The target is a DUF6908 domain-containing protein from Bacteroidota.

Target sequence: MKALNQFSTKIFCELLDRMQGKQHLKIINEPFMPLTIERIGNIYWENGQLVSLCHYYQQNGDLMQDPEMCFVFVDQREKDKTAYEKVMIVPYLYQQANLGIYQESMLFKNDVVVHCDTDLQAEQTNFANQWLQNIVEQGFLKNGQIQPS

Starting minibinder: MSILDELEGYPEEVRRVVERLFDAAERADEDPEARREIREAAEELREMQGKYELPGPIVLAVAAVKR

Co-folded model of the target and the binder:
Amino acid sequence: MKALNQFSTKIFCELLDRMQGKQHLKIINEPFMPLTIERIGNIYWENGQLVSLCHYYQQNGDLMQDPEMCFVFVDQREKDKTAYEKVMIVPYLYQQANLGIYQESMLFKNDVVVHCDTDLQAEQTNFANQWLQNIVEQGFLKNGQIQPS
Amino acid sequence: MSILDELEGYPEEVRRVVERLFDAAERADEDPEARREIREAAEELREMQGKYELPGPIVLAVAAVKR
């Protein structure tokens, strides 16, 4: 299994920090599609969670994922919040509604990952690394407007 | 491909704890004690991190265990 690189991990953590403990955050940054971050599940670790990152567009009033990725997030930082090497973020799902794409790279049984499609999972990590770089370059962290949910 | 295949080359004691975790996960639908065994195996993996500087696959196996 391949985790996000250190740059991506830092950016992901900054997005999560902006949630301020809420379950959902939407960032508006015209002309780009809105970006959402959502806590979607619990894991064993107190500082861990399942997280969705999603760009949406609208089609006939429906919100359509383009794309959505889901991640396992584990934060083992203690006092030093800059110790990003102690944060592990691993994508396990990719979907894109307009193309009918839905790809799970991990199988969960009783909240344990028992199977991984290693090649697909690594591809999801490579995509997520590029996606998070694009999010920064498009100004989502610098210019983005947080929309109240 | 099993997550155990990702652990090839890791210390045998690490692999054994992950195997216990998987065995317990398989039984948890029918055996209430299996969930305790999952938590115990996950805690053992967490404690091994300092000894082995364990990479993402081990952290992920532990991270997916729900309280």
């Amino acid at each position: 299994m391949k985790a996000l690189n250190q740059f991506s991990t830092k950016i992901f953590c900054e997005l999560l920090d902006r949630m301020q403990g809420k379950q959902h955050l939407k960032i508006i940054n015209e002309p780009f599609m809105p970006l959402t971050i959502e806590r979607i599940g619990n894991i064993y670790w107190e500082n861990g969670q399942l997280v969705s990152l999603c760009h949406y567009y609208q089609q006939n009033g429906d919100l359509m994922q383009d794309p959505e990725m889901c991640f396992v997030f584990v934060d083992q930082r203690e006092k030093d919040k800059t110790a990003y090497e102690k944060v592990m973020i691993v994508p396990y799902l990719y979907q894109q509604a307009n193309l009918g794409i839905y790809q799970e790279s991990m199988l969960f049984k009783n909240d344990v990952v028992v199977h991984c499609d290693t090649d697909l999972q690594a591809e999801q990590t490579n995509f997520a690394n590029q996606w998070l770089q694009n999010i920064v370059e498009q100004g989502f962290l610098k210019n983005g407007q947080i929309q109240p949910s | 491909m099993s997550i155990l295949d990702e652990l090839e080359g890791y210390p045998e004691e690490v692999r054994r704890v992950v195997e216990r975790l998987f065995d317990a996960a398989e039984r948890a639908d029918e055996d209430p004690e299996a969930r305790r065994e999952i938590r115990e195996a996950a805690e053992e993996l967490r404690e091994m991190q300092g000894k082995y500087e364990l990479p993402g696959p081990i952290v992920l196996a532990v991270a997916a265990v729900k309280r």

All structures and binding outcomes here are computed rather than measured.

The binder with L60W+A63N is predicted to be a far weaker hit than the starting design, which remains the current lead. Binder L60 originally rests against target M1, V72 and V90, while A63 skims the surface around target W45. The mutant cannot be placed reliably, so crowding by the larger side chains is only a guess.

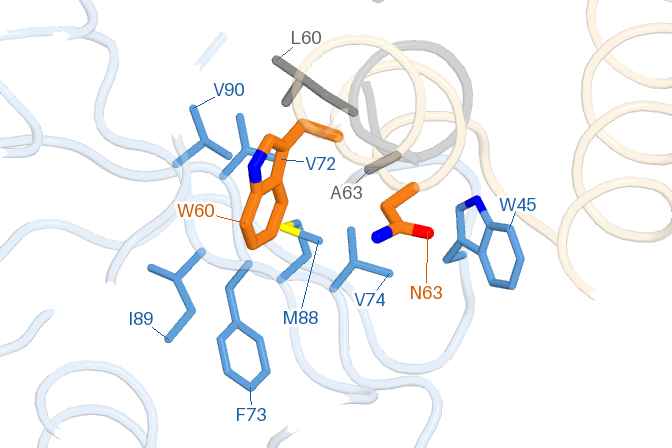
L60W+A63N laid onto the earlier pose, with old side chains gray, new ones orange, and target residues, including W45, V72 and V90, blue. The close-ups each come from a single predicted structure, whose polar contacts are dashed; the text follows the consensus of the predictions, so the two can differ.

For A25R+E26R+R46M, the prediction is greatly weakened binding relative to the current lead. Again no trustworthy pose emerges. The edits put bulk against target V112, reverse the charge paired with target K109, and replace an arginine lying on target W45; any of these could contribute.

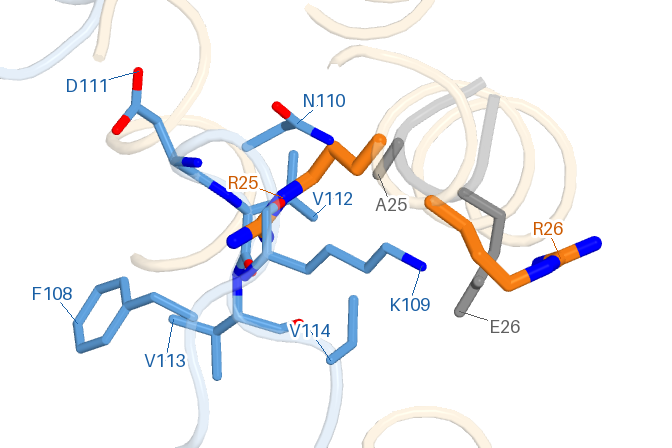
A25R and E26R superposed on the earlier pose, beside target F108 through V114.

According to the prediction, E26Y+Q49Y binds better than the current lead, and both edits are kept. On binder helix 2, Y26 trades a salt bridge with target K109 for packing against K109 and V114. Binder loop residue Y49 reaches target W45 and hydrogen-bonds to target Q76, both of which the glutamine only grazed. Either ring may help by burying more surface.

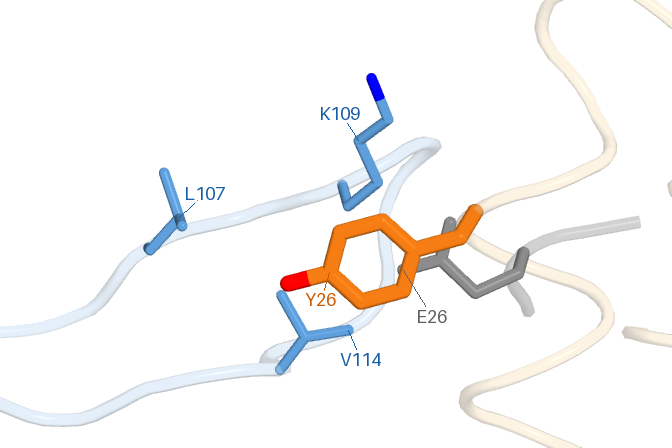
E26Y with target L107, K109 and V114.

The computed outcome for R35P+E43L+V65A, against the current lead, is a wash, and the edits are dropped. The binder loses R35's salt bridge to target D111, E43's hydrogen bond to target Y44, and V65's backbone bonds to both. New backbone bonds between its N-terminus and target V114, H115 and C116 may compensate.

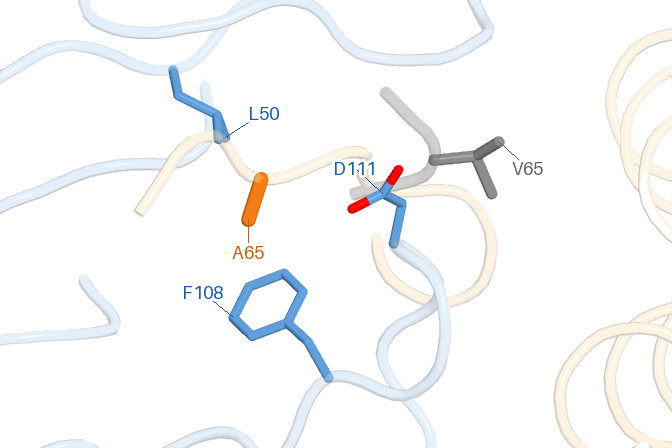
V65A near target L50, F108 and D111, with the old binder laid onto the new pose.

Next to the current lead, F22L+K66R is predicted to bind better, and it takes over. Binder L22 keeps target V114 but releases V112. Near the binder's C-terminus, K66 simply leaned on target D111; R66 adds a salt bridge and a backbone hydrogen bond there, and lies against target L50 and F108. Arginine's reach plausibly helps, though the two edits are not separated.

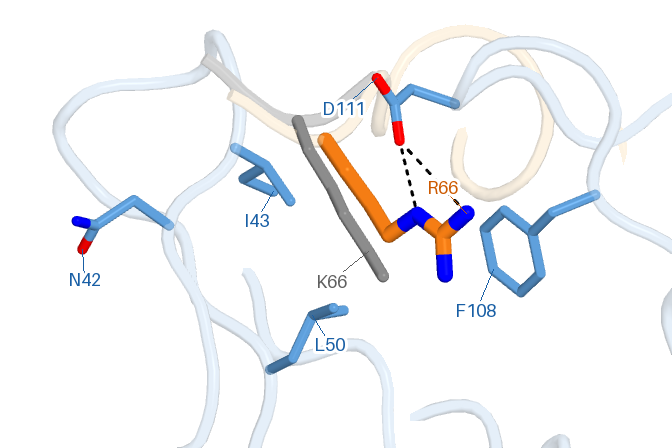
K66R among target N42, I43, L50, F108 and D111.

Modelling places A61L+R67W below the current lead. On binder helix 4, L61 exchanges target M106 for M1, V72 and V90, while its neighbour L60 loses target V72, suggesting competition for space. Binder W67 gives up the arginine's backbone bond to target N42 and its packing along N42, I43 and Y44.

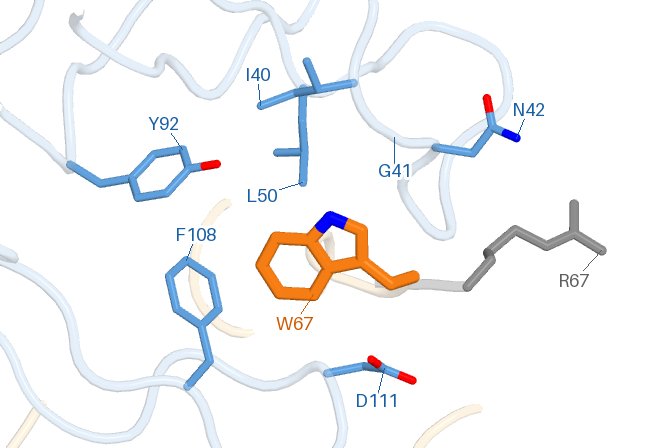
R67W with nearby target residues, including I40, N42 and L50.

The binder with A28G+I38V is a far weaker predicted hit than the current lead. Both side chains shrink, loosening position 28 from target N110 and position 38 from target V112, and binder D29 loses its bonds to target K109 and N110. Close fit seems to matter here, and glycine may also destabilize helix 2.

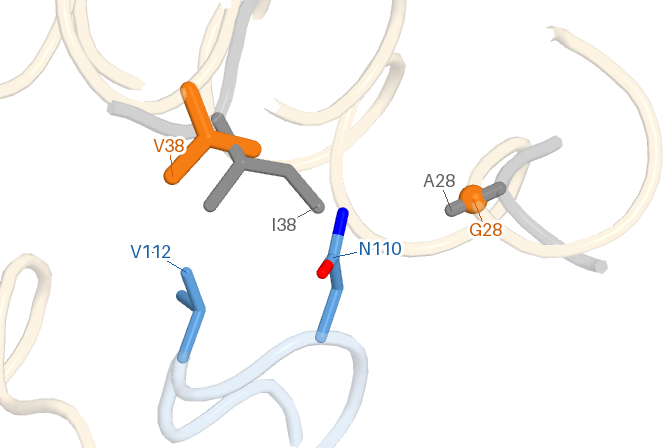
A28G+I38V facing target N110 and V112.

For Y26F+Y49K, predicted binding is weakened relative to the current lead. Binder F26 still covers target K109 and V114, and K49 meets target W45, whereas the lead's Y49 now only brushes target Q76. These local contacts do not explain the loss, though packing on target Y44, V74 and T118 also slips elsewhere.

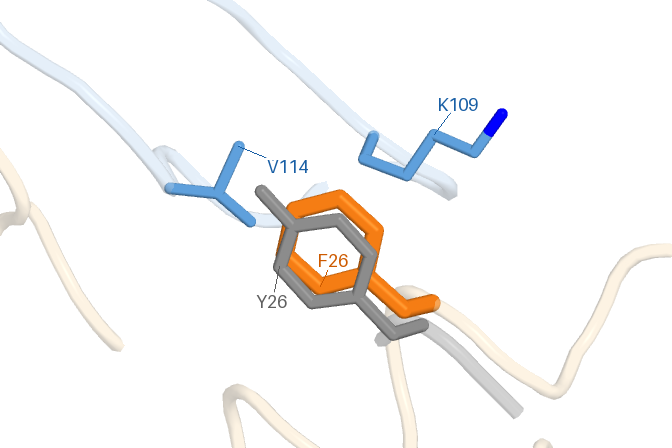
Y26F beside target K109 and V114.

According to the prediction, Y26G+R35D+L60Y binds far worse than the current lead. Glycine strips the ring from target K109 and V114, aspartate forfeits the salt bridge to target D111, and binder Y60 leaves the hydrophobic patch of target V72, V74 and M88. That salt bridge was lost earlier at no net cost, so suspicion falls more on the other edits, though charge repulsion is possible.

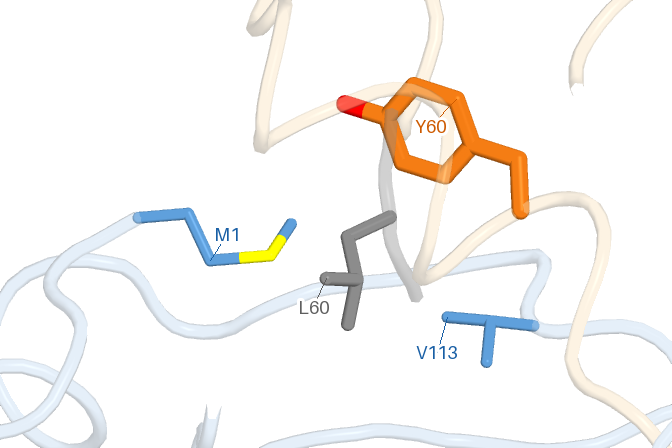
L60Y near target M1 and V113, with the old binder laid onto the new pose.

The expected outcome for L60W+R67Y, compared with the current lead, is a loss. Binder W60 only skims target M88, where leucine nestled among V72, V74 and M88. Binder Y67 holds target N42 but loses I43 and Y44. Every mutant with an aromatic at 60 has fared poorly, suggesting a leucine-sized site, although each carried other edits.

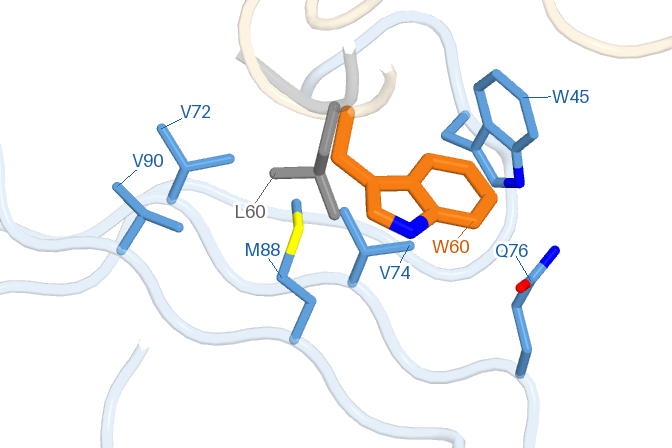
L60W with target W45, V72, V74, Q76, M88 and V90.

Next to the current lead, A63Y+A64G binds worse in the model. Binder A63 sat on target W45, and A64 on target I43 and V72. The tyrosine now reaches target V74, Q76 and M88, the glycine backbone bonds to target W45, and the pose shifts. The new contacts apparently do not repay the lost fit of the alanines.

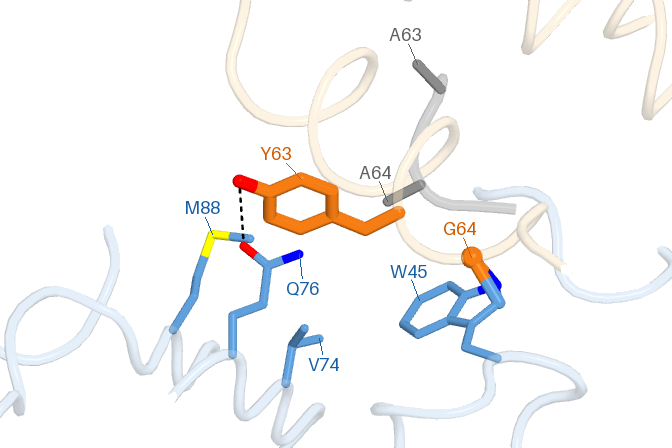
A63Y+A64G near target W45, V74, Q76 and M88, with the old binder superposed on the new pose.

The calculation puts A28I+R66I far below the current lead. Binder I28 still touches target N110, but adjacent D29 loses its bonds to target K109 and N110. Binder I66 retains only target L50, abandoning F108 and D111. Polar anchoring thus erodes at two places, probably at a cost that hydrocarbon side chains cannot offset.

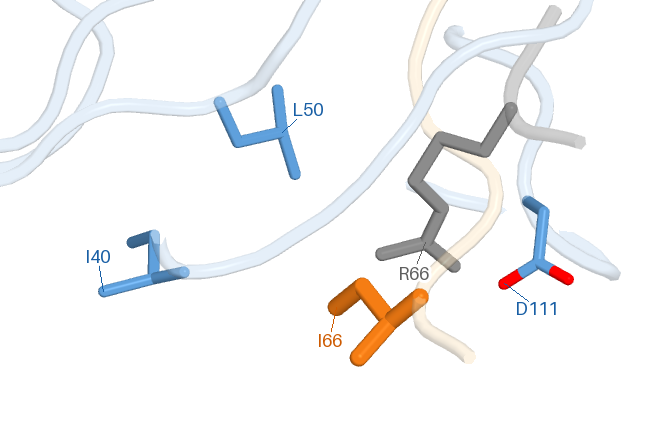
R66I near target I40, L50 and D111, with the old binder laid onto the new pose.

The binder with Y26E+G56R+R66K is modelled as a weaker hit than the current lead. Binder E26 regains its salt bridge to target K109 but loses V114, K66 finds no lasting partner, and position 56 still only grazes target M88. The pose also moves. Undoing two previously adopted edits is a plausible cause.

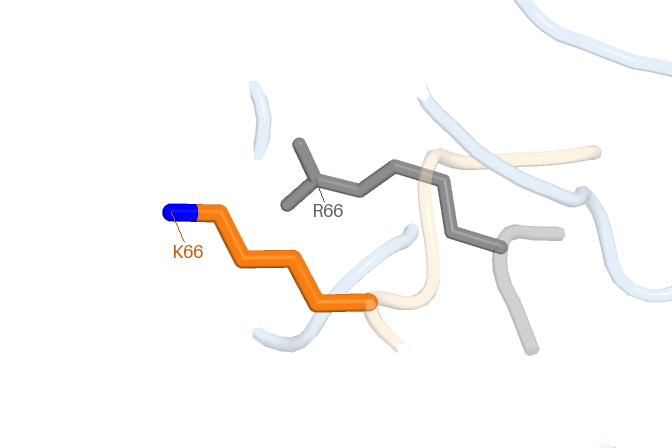
R66K, with the old binder laid onto the new pose and no target residue close enough to draw.

For Y52E+G56D+I58L, predicted binding is greatly improved relative to the current lead, and all three edits carry forward. Binder loop residue Y52 had no stable contact; E52 forms a salt bridge with target K86 and a hydrogen bond to the backbone of target E78. The backbones of binder G50 and K51 now bond to target Q76. Binder D56 still skims target M88 and L58 stays on target M1, so the glutamate is the likeliest contributor, though it is not isolated.

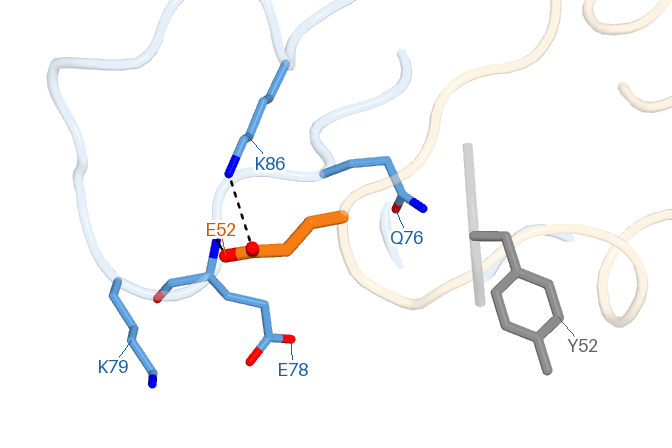
Y52E near target Q76, E78, K79 and K86, with the old binder superposed on the new pose.

According to the prediction, R39W+E52Y binds worse than the current lead. On binder helix 3, W39 lies against target Y44 as the arginine did. Binder Y52 hydrogen-bonds to target E78 but loses K86, which supports the idea that the charge pair matters.

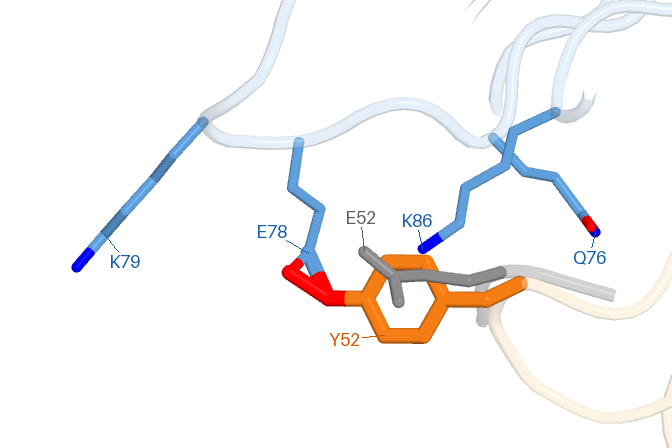
E52Y with target Q76, E78, K79 and K86.

The computed outcome for L54E+A61I, against the current lead, is a large loss. Binder loop residue L54 was tucked among target V74, Q76, K86, V87 and M88; glutamate holds none of them, presumably because charge suits this largely nonpolar surface poorly. Binder I61 spreads from target M106 onto M1, V72, V90 and V113 without rescuing the mutant.

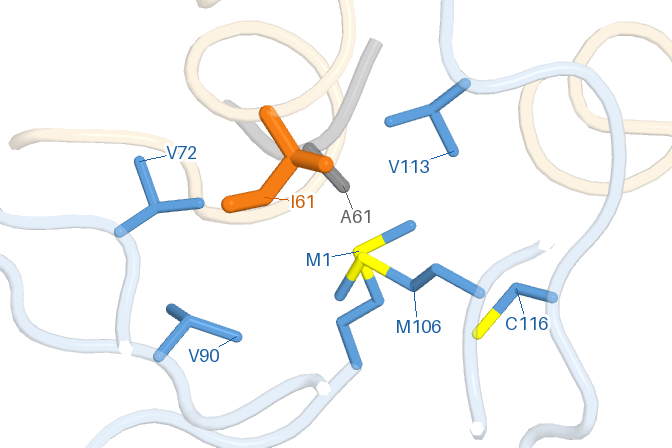
A61I among target M1, V72, V90, M106, V113 and C116.

Next to the current lead, A25S+G50Q+R67V is expected to bind worse. Binder S25 and V67 keep their predecessors' contacts, whereas Q50 loses the backbone bond to target Q76. Glycine may permit a loop conformation that glutamine resists, though binder R46 also loses a salt bridge to target E46.

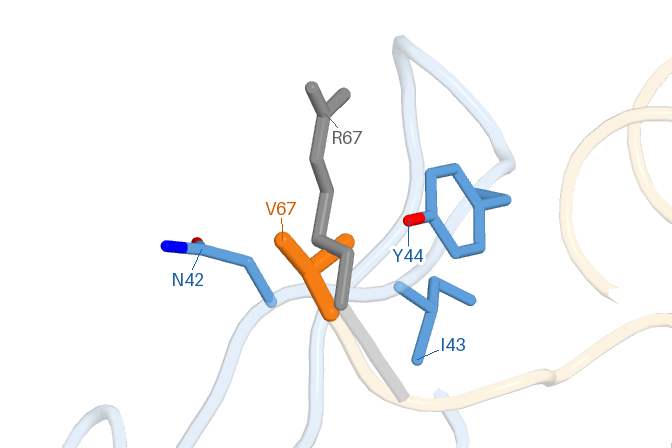
R67V beside target N42, I43 and Y44.

The best design overall is E26Y+Q49Y+F22L+K66R+Y52E+G56D+I58L, predicted to bind far better than the start, with a confidently modelled interface.

Final sequence: MSILDELEGYPEEVRRVVERLLDAAYRADEDPEARREIREAAEELREMYGKEELPDPLVLAVAAVRR

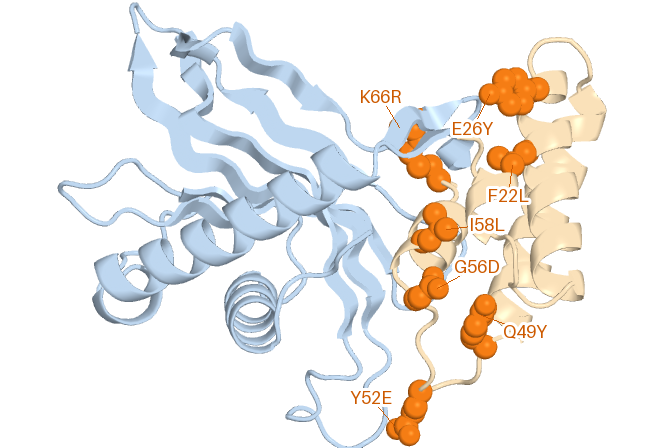
The final complex, with the target pale blue, the binder pale orange, and side chains that differ from the start as orange spheres.

The predictions favor a closely fitted hydrophobic centre with polar anchors around it, though the combined edits make each position's role an inference. In the centre, they favor leucines at binder 54 and 60, which together cover target V72, V74 and M88, with small alanines at 61, 63 and 64. Along target K109 to V114, they favor binder A25, A28 and I38 for fit, Y26 for packing, and D29 for polar bonds. The apparent anchors are binder R66, paired with target D111, and binder E52, paired with target K86, supported by binder Y49 on target W45 and by backbone bonds from binder G50 and R67 to target Q76 and N42, respectively. On the binder, the predictions argue against aromatics at 60, extra bulk at 61 or 63, an acid at 54, trimming the side chains at 26, 28 or 38, and giving up either charged anchor.